# Shaping an antibody against a lettuce PB1 domain protein

The target was a PB1 domain-containing protein from Lactuca: MPVWNLSEARGRMISEAEVRLQYGDHPTMFCMLLNHGRKFTDFPGRKYVNGKRHYVDLIDIETFCVHDIDDMMVKLGYIDENLHVEMYYHFRRPLCDLDFGLFALASDDDVRHLAKYVGQHKLIEVYTEHG

The starting antibody Fv was: VH: QVQLVQSGAEVKKPGSSVKVSCKASGGTLNTYIVSWVRQAPGQGLEYLGWIFVVLGNAKYNEKFKGRVTITADKSTSTAYMELSSLRSEDTAVYYCARTHPTNPDSPNDALYWGQGTMVTVSS VL: DVVMTQSPLSLPVTLGQPASISCRSSQSLLDDDGNNFLYWFQQRPGQSPRRLIYKGSDRASGVPDRFSGSGSGTDFTLKISRVEAEDVGVYYCMQDLELQWTFGQGTKLEIK

Computed backbone of the complex, before any changes:
């Protein structure tokens, strides 16, 4: 059912300008830059160092939920039936730094918060951490 | 295994229009970028524009803006390129090409070309 | 507009000898991550183009290792270490900045 598509490893990084051109003014579709495999360093000066990055195309904000990120983590090999790993997700408010611009992505209310940025910002950064 | 199959050759008169189709066999165009390129006899490659099929967003080479329209039909997984106000210098083979929107450089060769459609414009 | 300039435009080569094709861009094709938005294509007579090189230097799947790409920024080179009869055709460089493709003029490789 979901149309979103996790890109295979390692192509060139596309620019935010290219994503904006691709998606235009589409009201609900956007691209996610998924940062995974690491944890944030401590505040202040928070960074996500040496993480891996994948693009996720064609996310429709009207059907997107946190469970879609769980499915992405399954595809990336972080979650399987024999490992019960707590995963924590945040999105970065566009144009904000990581010290003050990280917001939890754990509930439908959090998704509604993220949704406020999709119309203007076609590329949304999401970060994953193990508990 | 994915093949891009284009519509057949066309002979057109100056001032008319042509619409070339491009359909994936063994795959889909819907989640991809389809680009259009032409090649006049004995000449190099010339870019026309692209469409992100599922989103319907298209962009054009400024040289052809106003004469080229690129569209798609998601239900049939088919992209179209229409060129209007044809002139003899529009005689060319027209190609479609499919690329991945965020990983266009995939080592598994996500870039596929159609076989080409010859469009001849003559009086 | 990004202008791509190839040289030579005609390249007669003896079988088994090396060939070299130059491509120059009117602006840098290098991104912040060190990747070049530069492709090389081969077009054999009567066929559609085929991707040889992406990112300036990376060989596409199924392309023989006698093909190599080098260069960065504005100056790029395609080399064929030993030309074979099947290499006859026209070679194009292409830039892909902001999804607005522009091609070099093409280099016609022929066997002497």
């Amino acid at each position: 059912m979901p149309v979103w598509n996790l890109s295979e490893a390692r192509g060139r990084m596309i620019s935010e300008a290219e994503v904006r051109l691709q998606y235009g003014d589409h009201p609900t579709m956007f691209c996610m830059l998924l940062n995974h495999g690491r944890k944030f360093t401590d505040f202040p000066g928070r960074k996500y160092v040496n993480g891996k990055r994948h693009y996720v195309d064609l996310i429709d904000i009207e059907t997107f939920c946190v469970h879609d990120i769980d499915d992405m983590m399954v595809k990336l090999g972080y979650i399987d039936e024999n490992l019960h790993v707590e995963m924590y997700y945040h999105f970065r408010r566009p144009l904000c730094d990581l010290d003050f611009g990280l917001f939890a992505l754990a509930s439908d209310d959090d998704v509604r918060h993220l949704a406020k940025y999709v119309g203007q910002h076609k590329l949304i950064e999401v970060y994953t951490e193990h508990g | 295994q994915v093949q891009l199959v284009q519509s057949g050759a066309e002979v057109k008169k100056p001032g008319s229009s042509v619409k070339v189709s491009c359909k994936a066999s063994g795959g889909t165009l819907n989640t991809y970028i389809v680009s259009w390129v032409r090649q006049a006899p004995g000449q190099g490659l010339e870019y026309l524009g692209w469409i992100f099929v599922v989103l319907g967003n298209a962009k054009y080479n400024e040289k052809f803006k106003g004469r080229v329209t690129i569209t798609a039909d998601k239900s049939t997984s088919t992209a179209y390129m229409e060129l209007s106000s044809l002139r003899s210098e529009d005689t060319a083979v027209y190609y479609c090409a499919r690329t991945h929107p965020t990983n266009p450089d995939s080592p598994n060769d996500a870039l596929y070309w159609g076989q080409g459609t010859m469009v001849t414009v003559s009086s | 507009d990004v202008v791509m300039t190839q040289s030579p435009l005609s390249l007669p080569v003896t079988l088994g000898q090396p060939a070299s094709i130059s491509c120059r861009s009117s602006q840098s094709l290098l991104d912040d991550d060190g990747n070049n938005f530069l492709y090389w294509f081969q077009q054999r007579p009567g066929q559609s183009p085929r991707r040889l090189i992406y990112k300036g230097s990376d060989r596409a799947s199924g392309v023989p290792d006698r093909f190599s790409g080098s260069g960065s920024g504005t100056d790029f080179t395609l080399k064929i270490s030993r030309v074979e009869a099947e290499d006859v055709g026209v070679y194009y460089c292409m830039q892909d900045l902001e999804l607005q493709w522009t091609f070099g003029q093409g280099t016609k490789l022929e066997i002497k």

All structures and binding effects described here were predicted by computer, not measured at the bench.

## The light chain beside target R12

The first candidate carried L:F37A in CDR-L1 (H: and L: mark the heavy and light chains, target residues have no prefix, and each chain is numbered sequentially). The original phenylalanine rested against R12. Predicted binding improved greatly, and the substitution was kept. Alanine still touched R12, while L:D96 gained a backbone hydrogen bond to that arginine, H:I33 reached Q22 and L:L99 reached L21. Removing the ring probably let the surrounding loops settle more closely.

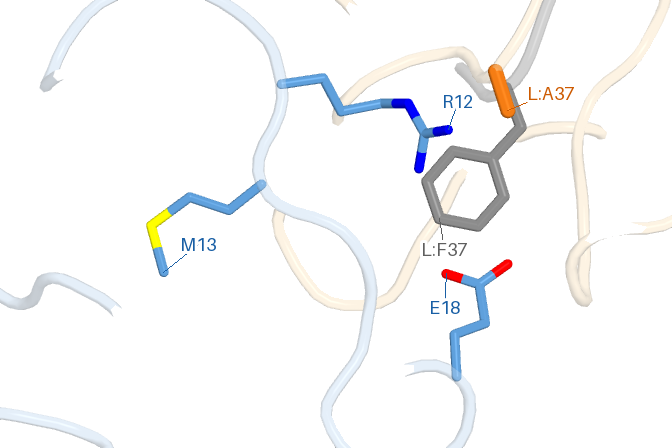
L:F37A beside R12, M13 and E18, with the old side chain gray, the new one orange and target residues blue. Here and below, any dashes link polar atoms that lie close in one sampled model; the description keeps to bonds found in a majority of the models.

## CDR-H2 and the surface around L58

H:F52W enlarged a CDR-H2 ring that lay against Q22, Y23 and L58. The candidate ranked far lower than the best design so far and was dropped. It could not be placed reliably on the target, so there were no contacts to interpret, though tryptophan may simply have been too large for the site.

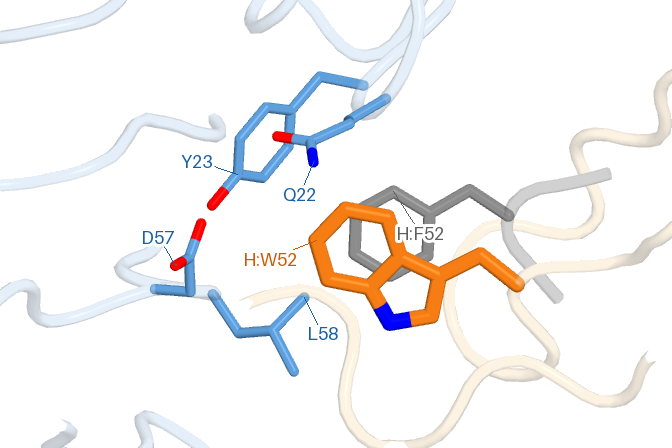
H:F52W with target residues Q22, Y23, D57 and L58.

In the same loop, H:V54Y replaced a valine that touched only L58. The modelled interaction got stronger, and the tyrosine was carried forward. It held on to L58 and extended to V3 and M29, suggesting that its ring covered a hydrophobic patch that valine was too short to span.

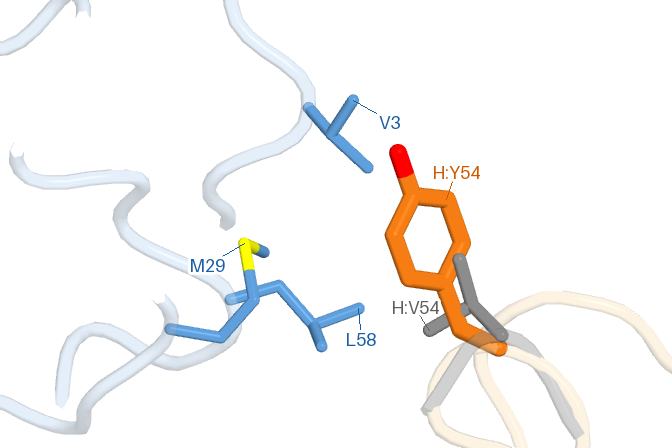
H:V54Y with target residues V3, M29 and L58.

## Heavy-chain contacts with Q22

H:P101T changed a CDR-H3 proline whose backbone hydrogen-bonded to Q22. Predicted binding was reduced, so proline stayed. Threonine preserved that bond and even added one to D57, which left the loss unexplained by contacts. Proline's rigidity may have helped hold the loop in shape.

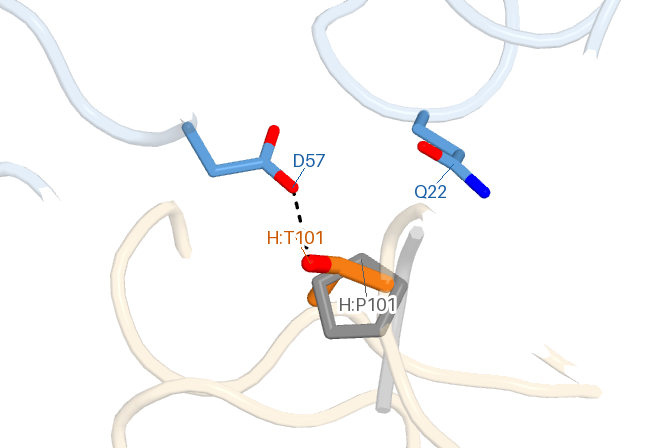
H:P101T shown with Q22 and D57 of the target.

In CDR-H1, H:I33E put a charge in place of an isoleucine that leaned on Q22. This candidate ranked lower and was set aside. Glutamate still touched Q22 and hydrogen-bonded to it, and contacts appeared elsewhere, although H:T102 lost a hydrogen bond to S7. Stripping water from a carboxylate may have cost more than the new interactions repaid.

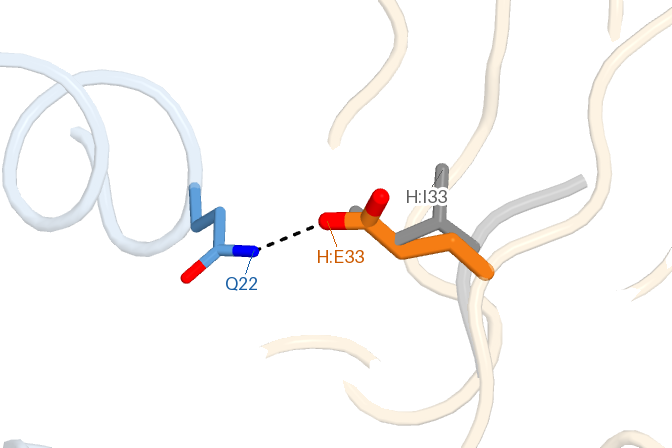
H:I33E next to target residue Q22.

## CDR-L2 and CDR-L1

L:A60D altered a CDR-L2 alanine that had no lasting contact with the target. Predicted binding improved, and the substitution joined L:F37A and H:V54Y in the best design so far. Aspartate made no lasting contact either, but CDR-H3 gained some: H:H100 met S7, H:T102 formed a backbone-to-backbone hydrogen bond with I14 while losing its bond to S7, and H:N103 bonded to the R10 backbone. The effect was presumably indirect, by a route the contacts did not reveal.

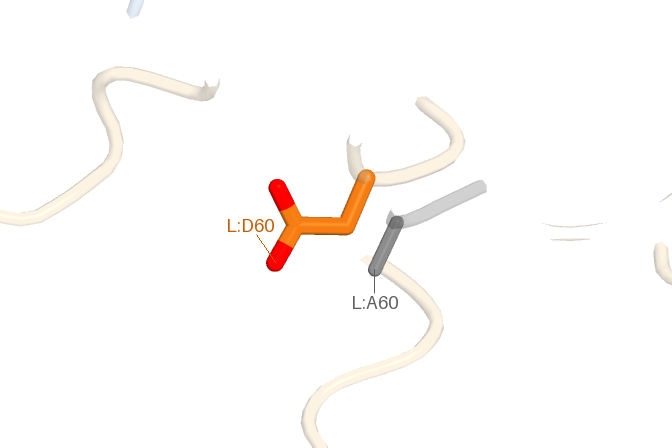
L:A60D, with no target residue near enough to be drawn.

L:A37V added a little bulk to the alanine beside R12. Predicted binding was essentially unchanged, and alanine was retained. Valine also touched R12, and the nearby contacts reshuffled, with L:D96 gaining a salt bridge to the arginine as H:D105 and L:D31 stopped packing against it. The position seemed to have room for either small side chain, though not comfortably for phenylalanine.

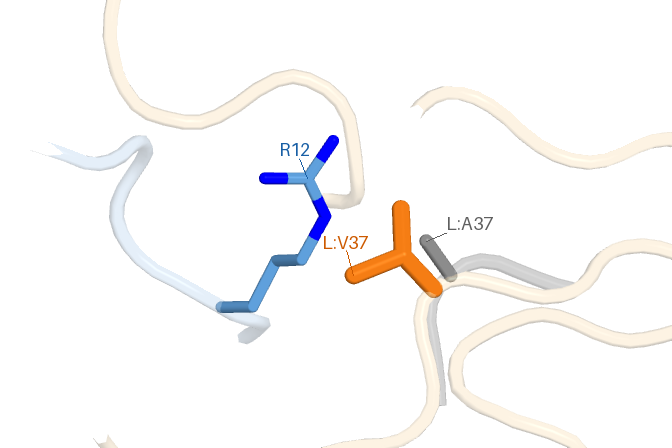
L:A37V next to target residue R12.

## CDR-H2 against Q22 and Y23

H:F52V exchanged the ring lying across Q22, Y23 and L58 for a short, branched side chain. The modelled interaction became much weaker, and the candidate was discarded. Valine reached only Q22, and hydrogen bonds from H:N103 to R10 and from H:N108 to E8 disappeared. With tryptophan also faring badly, hydrophobic character alone seemed insufficient without a matching shape.

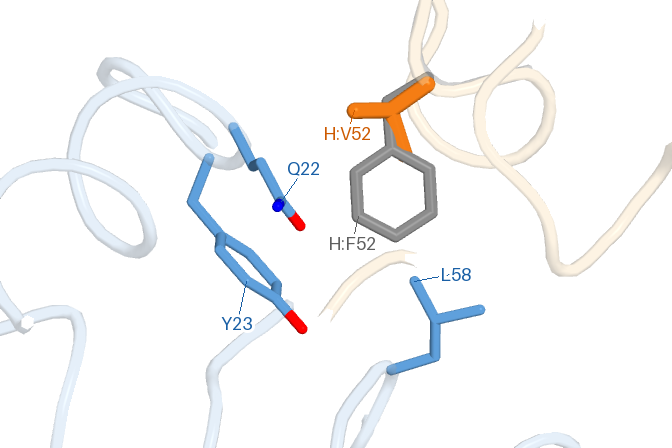
H:F52V with target residues Q22, Y23 and L58.

H:F52N gave the same position a small polar amide in place of that ring. It ranked about level with the best design so far, which kept its phenylalanine. Like valine, asparagine gave up Y23 and L58, but it hydrogen-bonded to Q22, and H:L55 gained contact with Q22 too. A well-placed polar bond apparently could offset the lost packing, an option valine's side chain lacked.

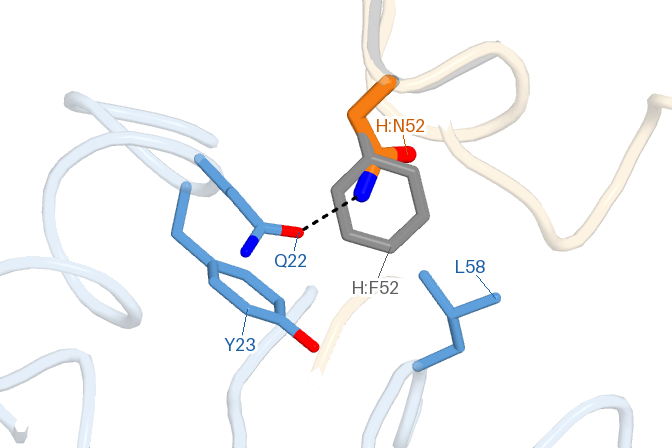
H:F52N shown with Q22, Y23 and L58 of the target.

H:L55Y replaced a leucine nestled among Y23, H26, M29 and L58. Predicted binding was sharply reduced, and leucine stayed. No dependable arrangement of the complex emerged, so the cause was uncertain. Leucine may already have filled this space, leaving no room for the ring that had suited its neighbor, H:Y54.

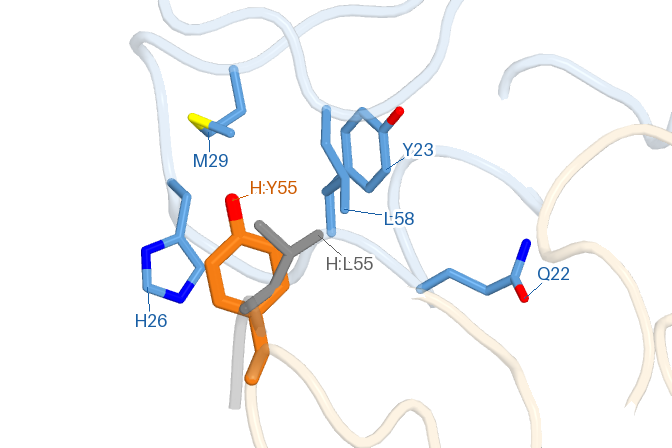
H:L55Y with target residues Q22, Y23, H26, M29 and L58.

## CDR-L3 and CDR-H3 along the loop from E8 to I14

In CDR-L3, L:D96Y swapped out an aspartate that hydrogen-bonded to R12 through its own backbone. The ranking hardly moved, and the substitution was not adopted. Tyrosine kept the bond and lay against R12, while H:D105 lost its packing there. A bond made by the main chain can survive a change of side chain, which probably explained the tolerance.

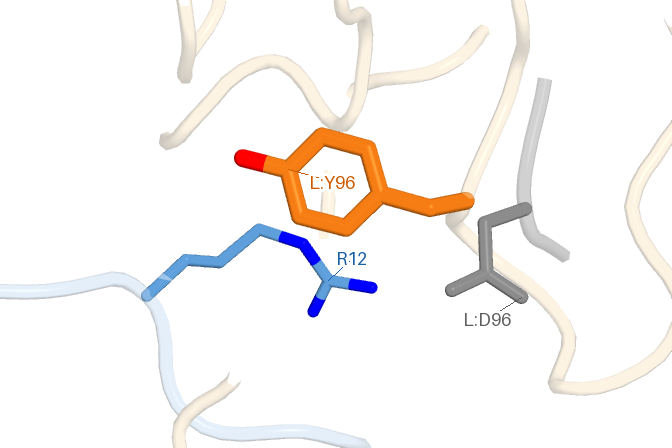
L:D96Y next to target residue R12.

H:N103G removed a CDR-H3 side chain that hydrogen-bonded to the backbone of E8 and R10. The modelled interaction weakened, so asparagine remained. Glycine had no consistent contact with the target, and neighboring H:T102 lost its bonds to I14 and D57. The amide likely pinned the two loops together, and glycine's flexibility may have loosened them further.

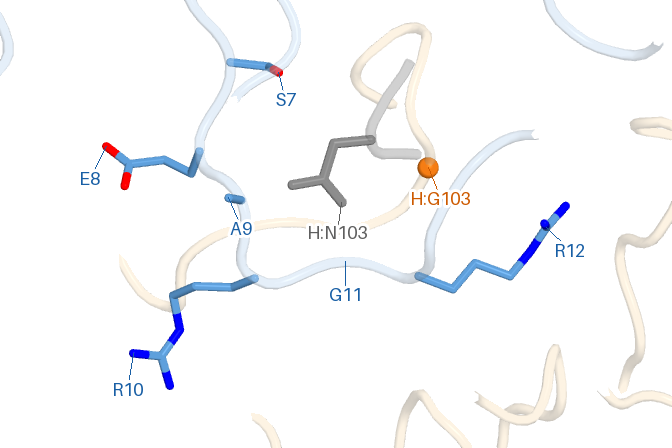
H:N103G beside the target stretch from S7 to R12.

Further along CDR-H3, H:N108D turned an asparagine that hydrogen-bonded to E8 into an acid. Predicted binding stayed about the same, and the design kept asparagine. Aspartate left E8 and formed a salt bridge with R10, as its negative charge would encourage. The two interactions appeared to be of similar value.

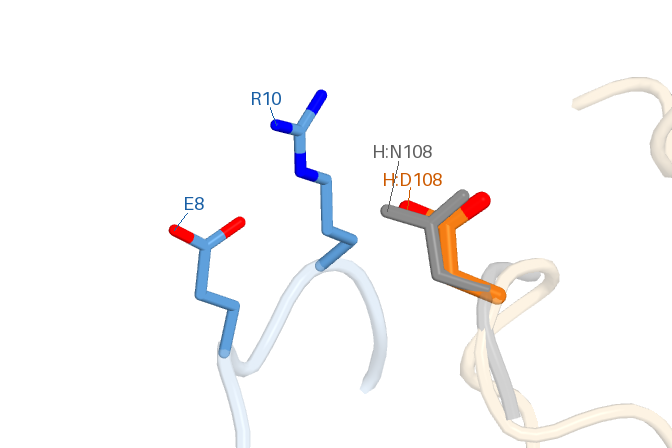
H:N108D with target residues E8 and R10.

H:T102L changed a threonine that sat against I14 and Y55, hydrogen-bonded to D57 and paired its backbone with that of I14. This candidate ranked much lower and was rejected. Leucine touched I14, C31, Y55 and D57, but the hydrogen bonds were gone. Its bulk probably pushed the backbones apart while leaving the charged D57 against a nonpolar group instead of a hydroxyl.

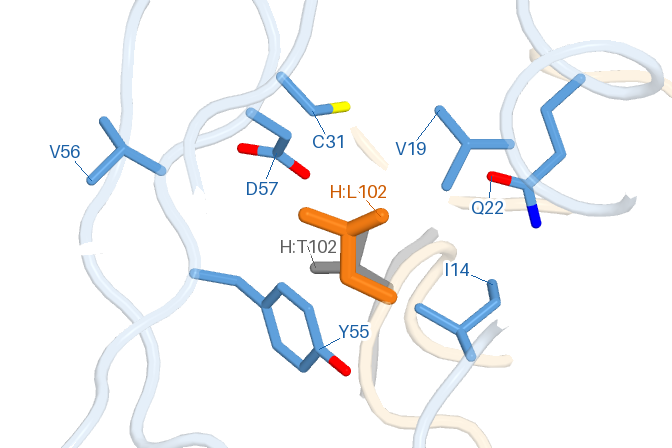
H:T102L among target residues including I14, C31, Y55 and D57.

## The helix carrying E18, L21 and Q22

L:L99Y replaced a CDR-L3 leucine that fitted against E18, L21 and Q22, with a backbone hydrogen bond to E18. The modelled interaction got far weaker, and leucine was retained. Tyrosine kept only the L21 contact, and CDR-H3 lost hydrogen bonds to E8 and R10. The long, rigid ring probably could not follow the helix surface as leucine did.

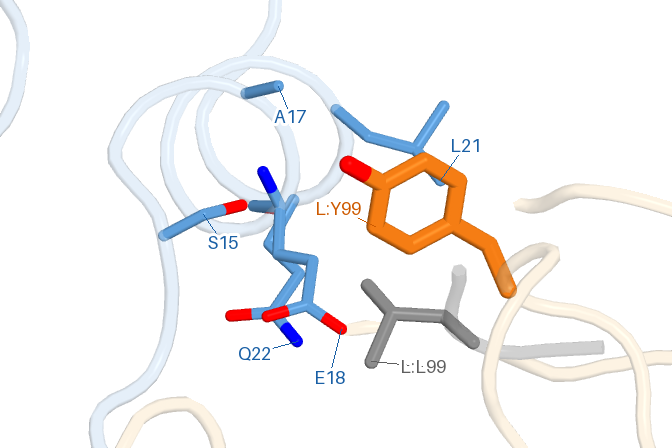
L:L99Y with target residues S15, A17, E18, L21 and Q22.

In CDR-H2, H:K59L took the charge off a position that touched L21. Predicted binding was little changed, so lysine stayed. Leucine also met L21, while other contacts shifted: H:W50 lost L21, for example, and L:L99 gained I14. Lysine's contribution may have come from its hydrocarbon stem, which leucine could imitate.

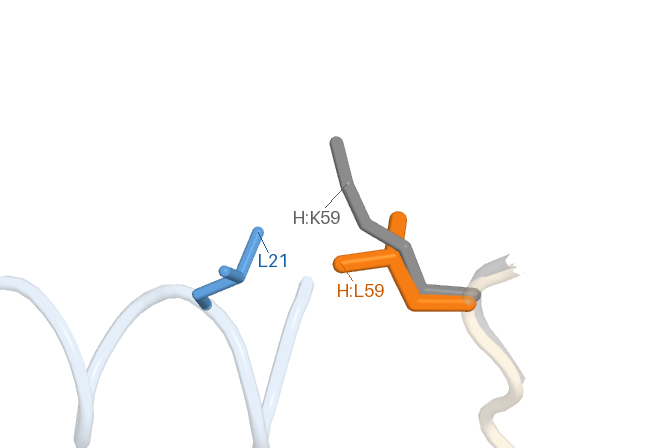
H:K59L next to target residue L21.

Nearby, H:N57T replaced an asparagine that hydrogen-bonded to the Q22 backbone. The candidate ranked about the same and was not carried forward. Threonine reproduced the bond and added packing against Q22, while H:W50 lost L21 and H:F52 lost Y23. Either small polar side chain seemed able to serve here.

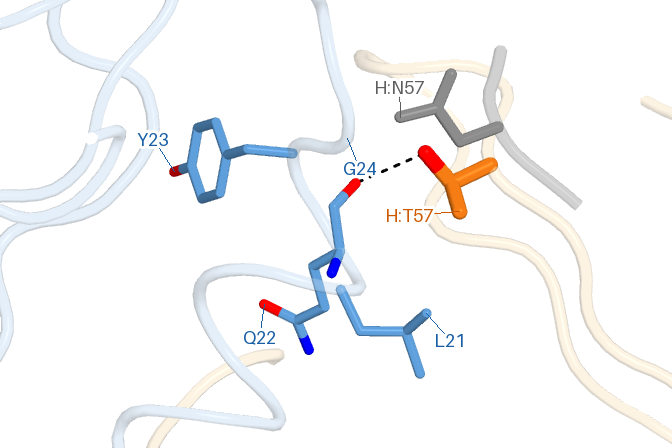
H:N57T with target residues L21, Q22, Y23 and G24.

## The whole interface

The best design overall combined L:F37A/H:V54Y/L:A60D. It ranked far higher than the start, and its interface was predicted with confidence. Its sequence was: VH: QVQLVQSGAEVKKPGSSVKVSCKASGGTLNTYIVSWVRQAPGQGLEYLGWIFVYLGNAKYNEKFKGRVTITADKSTSTAYMELSSLRSEDTAVYYCARTHPTNPDSPNDALYWGQGTMVTVSS VL: DVVMTQSPLSLPVTLGQPASISCRSSQSLLDDDGNNALYWFQQRPGQSPRRLIYKGSDRDSGVPDRFSGSGSGTDFTLKISRVEAEDVGVYYCMQDLELQWTFGQGTKLEIK

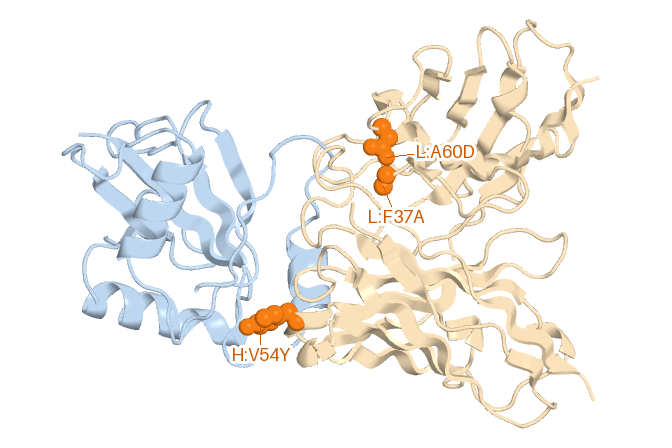
The final complex, with the target pale blue, the binder pale orange and side chains that differ from the start as orange spheres.

The predictions favored a binder that met the target's hydrophobic patch around M29 and L58 with closely fitted side chains: the reach of H:Y54 beside the more compact H:L55. At H:F52, either phenylalanine's packing or asparagine's hydrogen bond served, whereas valine and tryptophan did not. Along the helix, L:L99 was strongly preferred to a tyrosine.

The target loop from E8 to I14 called for different chemistry. In CDR-H3, the predictions favored the small hydroxyl side chain of H:T102 and the amide of H:N103, preceded by the rigid H:P101. Beside R12, they favored a small residue such as L:A37. L:D60 helped without a lasting contact of its own, while H:N57, H:K59, H:N108 and L:D96 each tolerated the alternative tried.

By these predictions, the things to avoid were larger rings at snug sites, an acid in place of H:I33, and giving up CDR-H3's hydrogen bonds, even in exchange for more packing.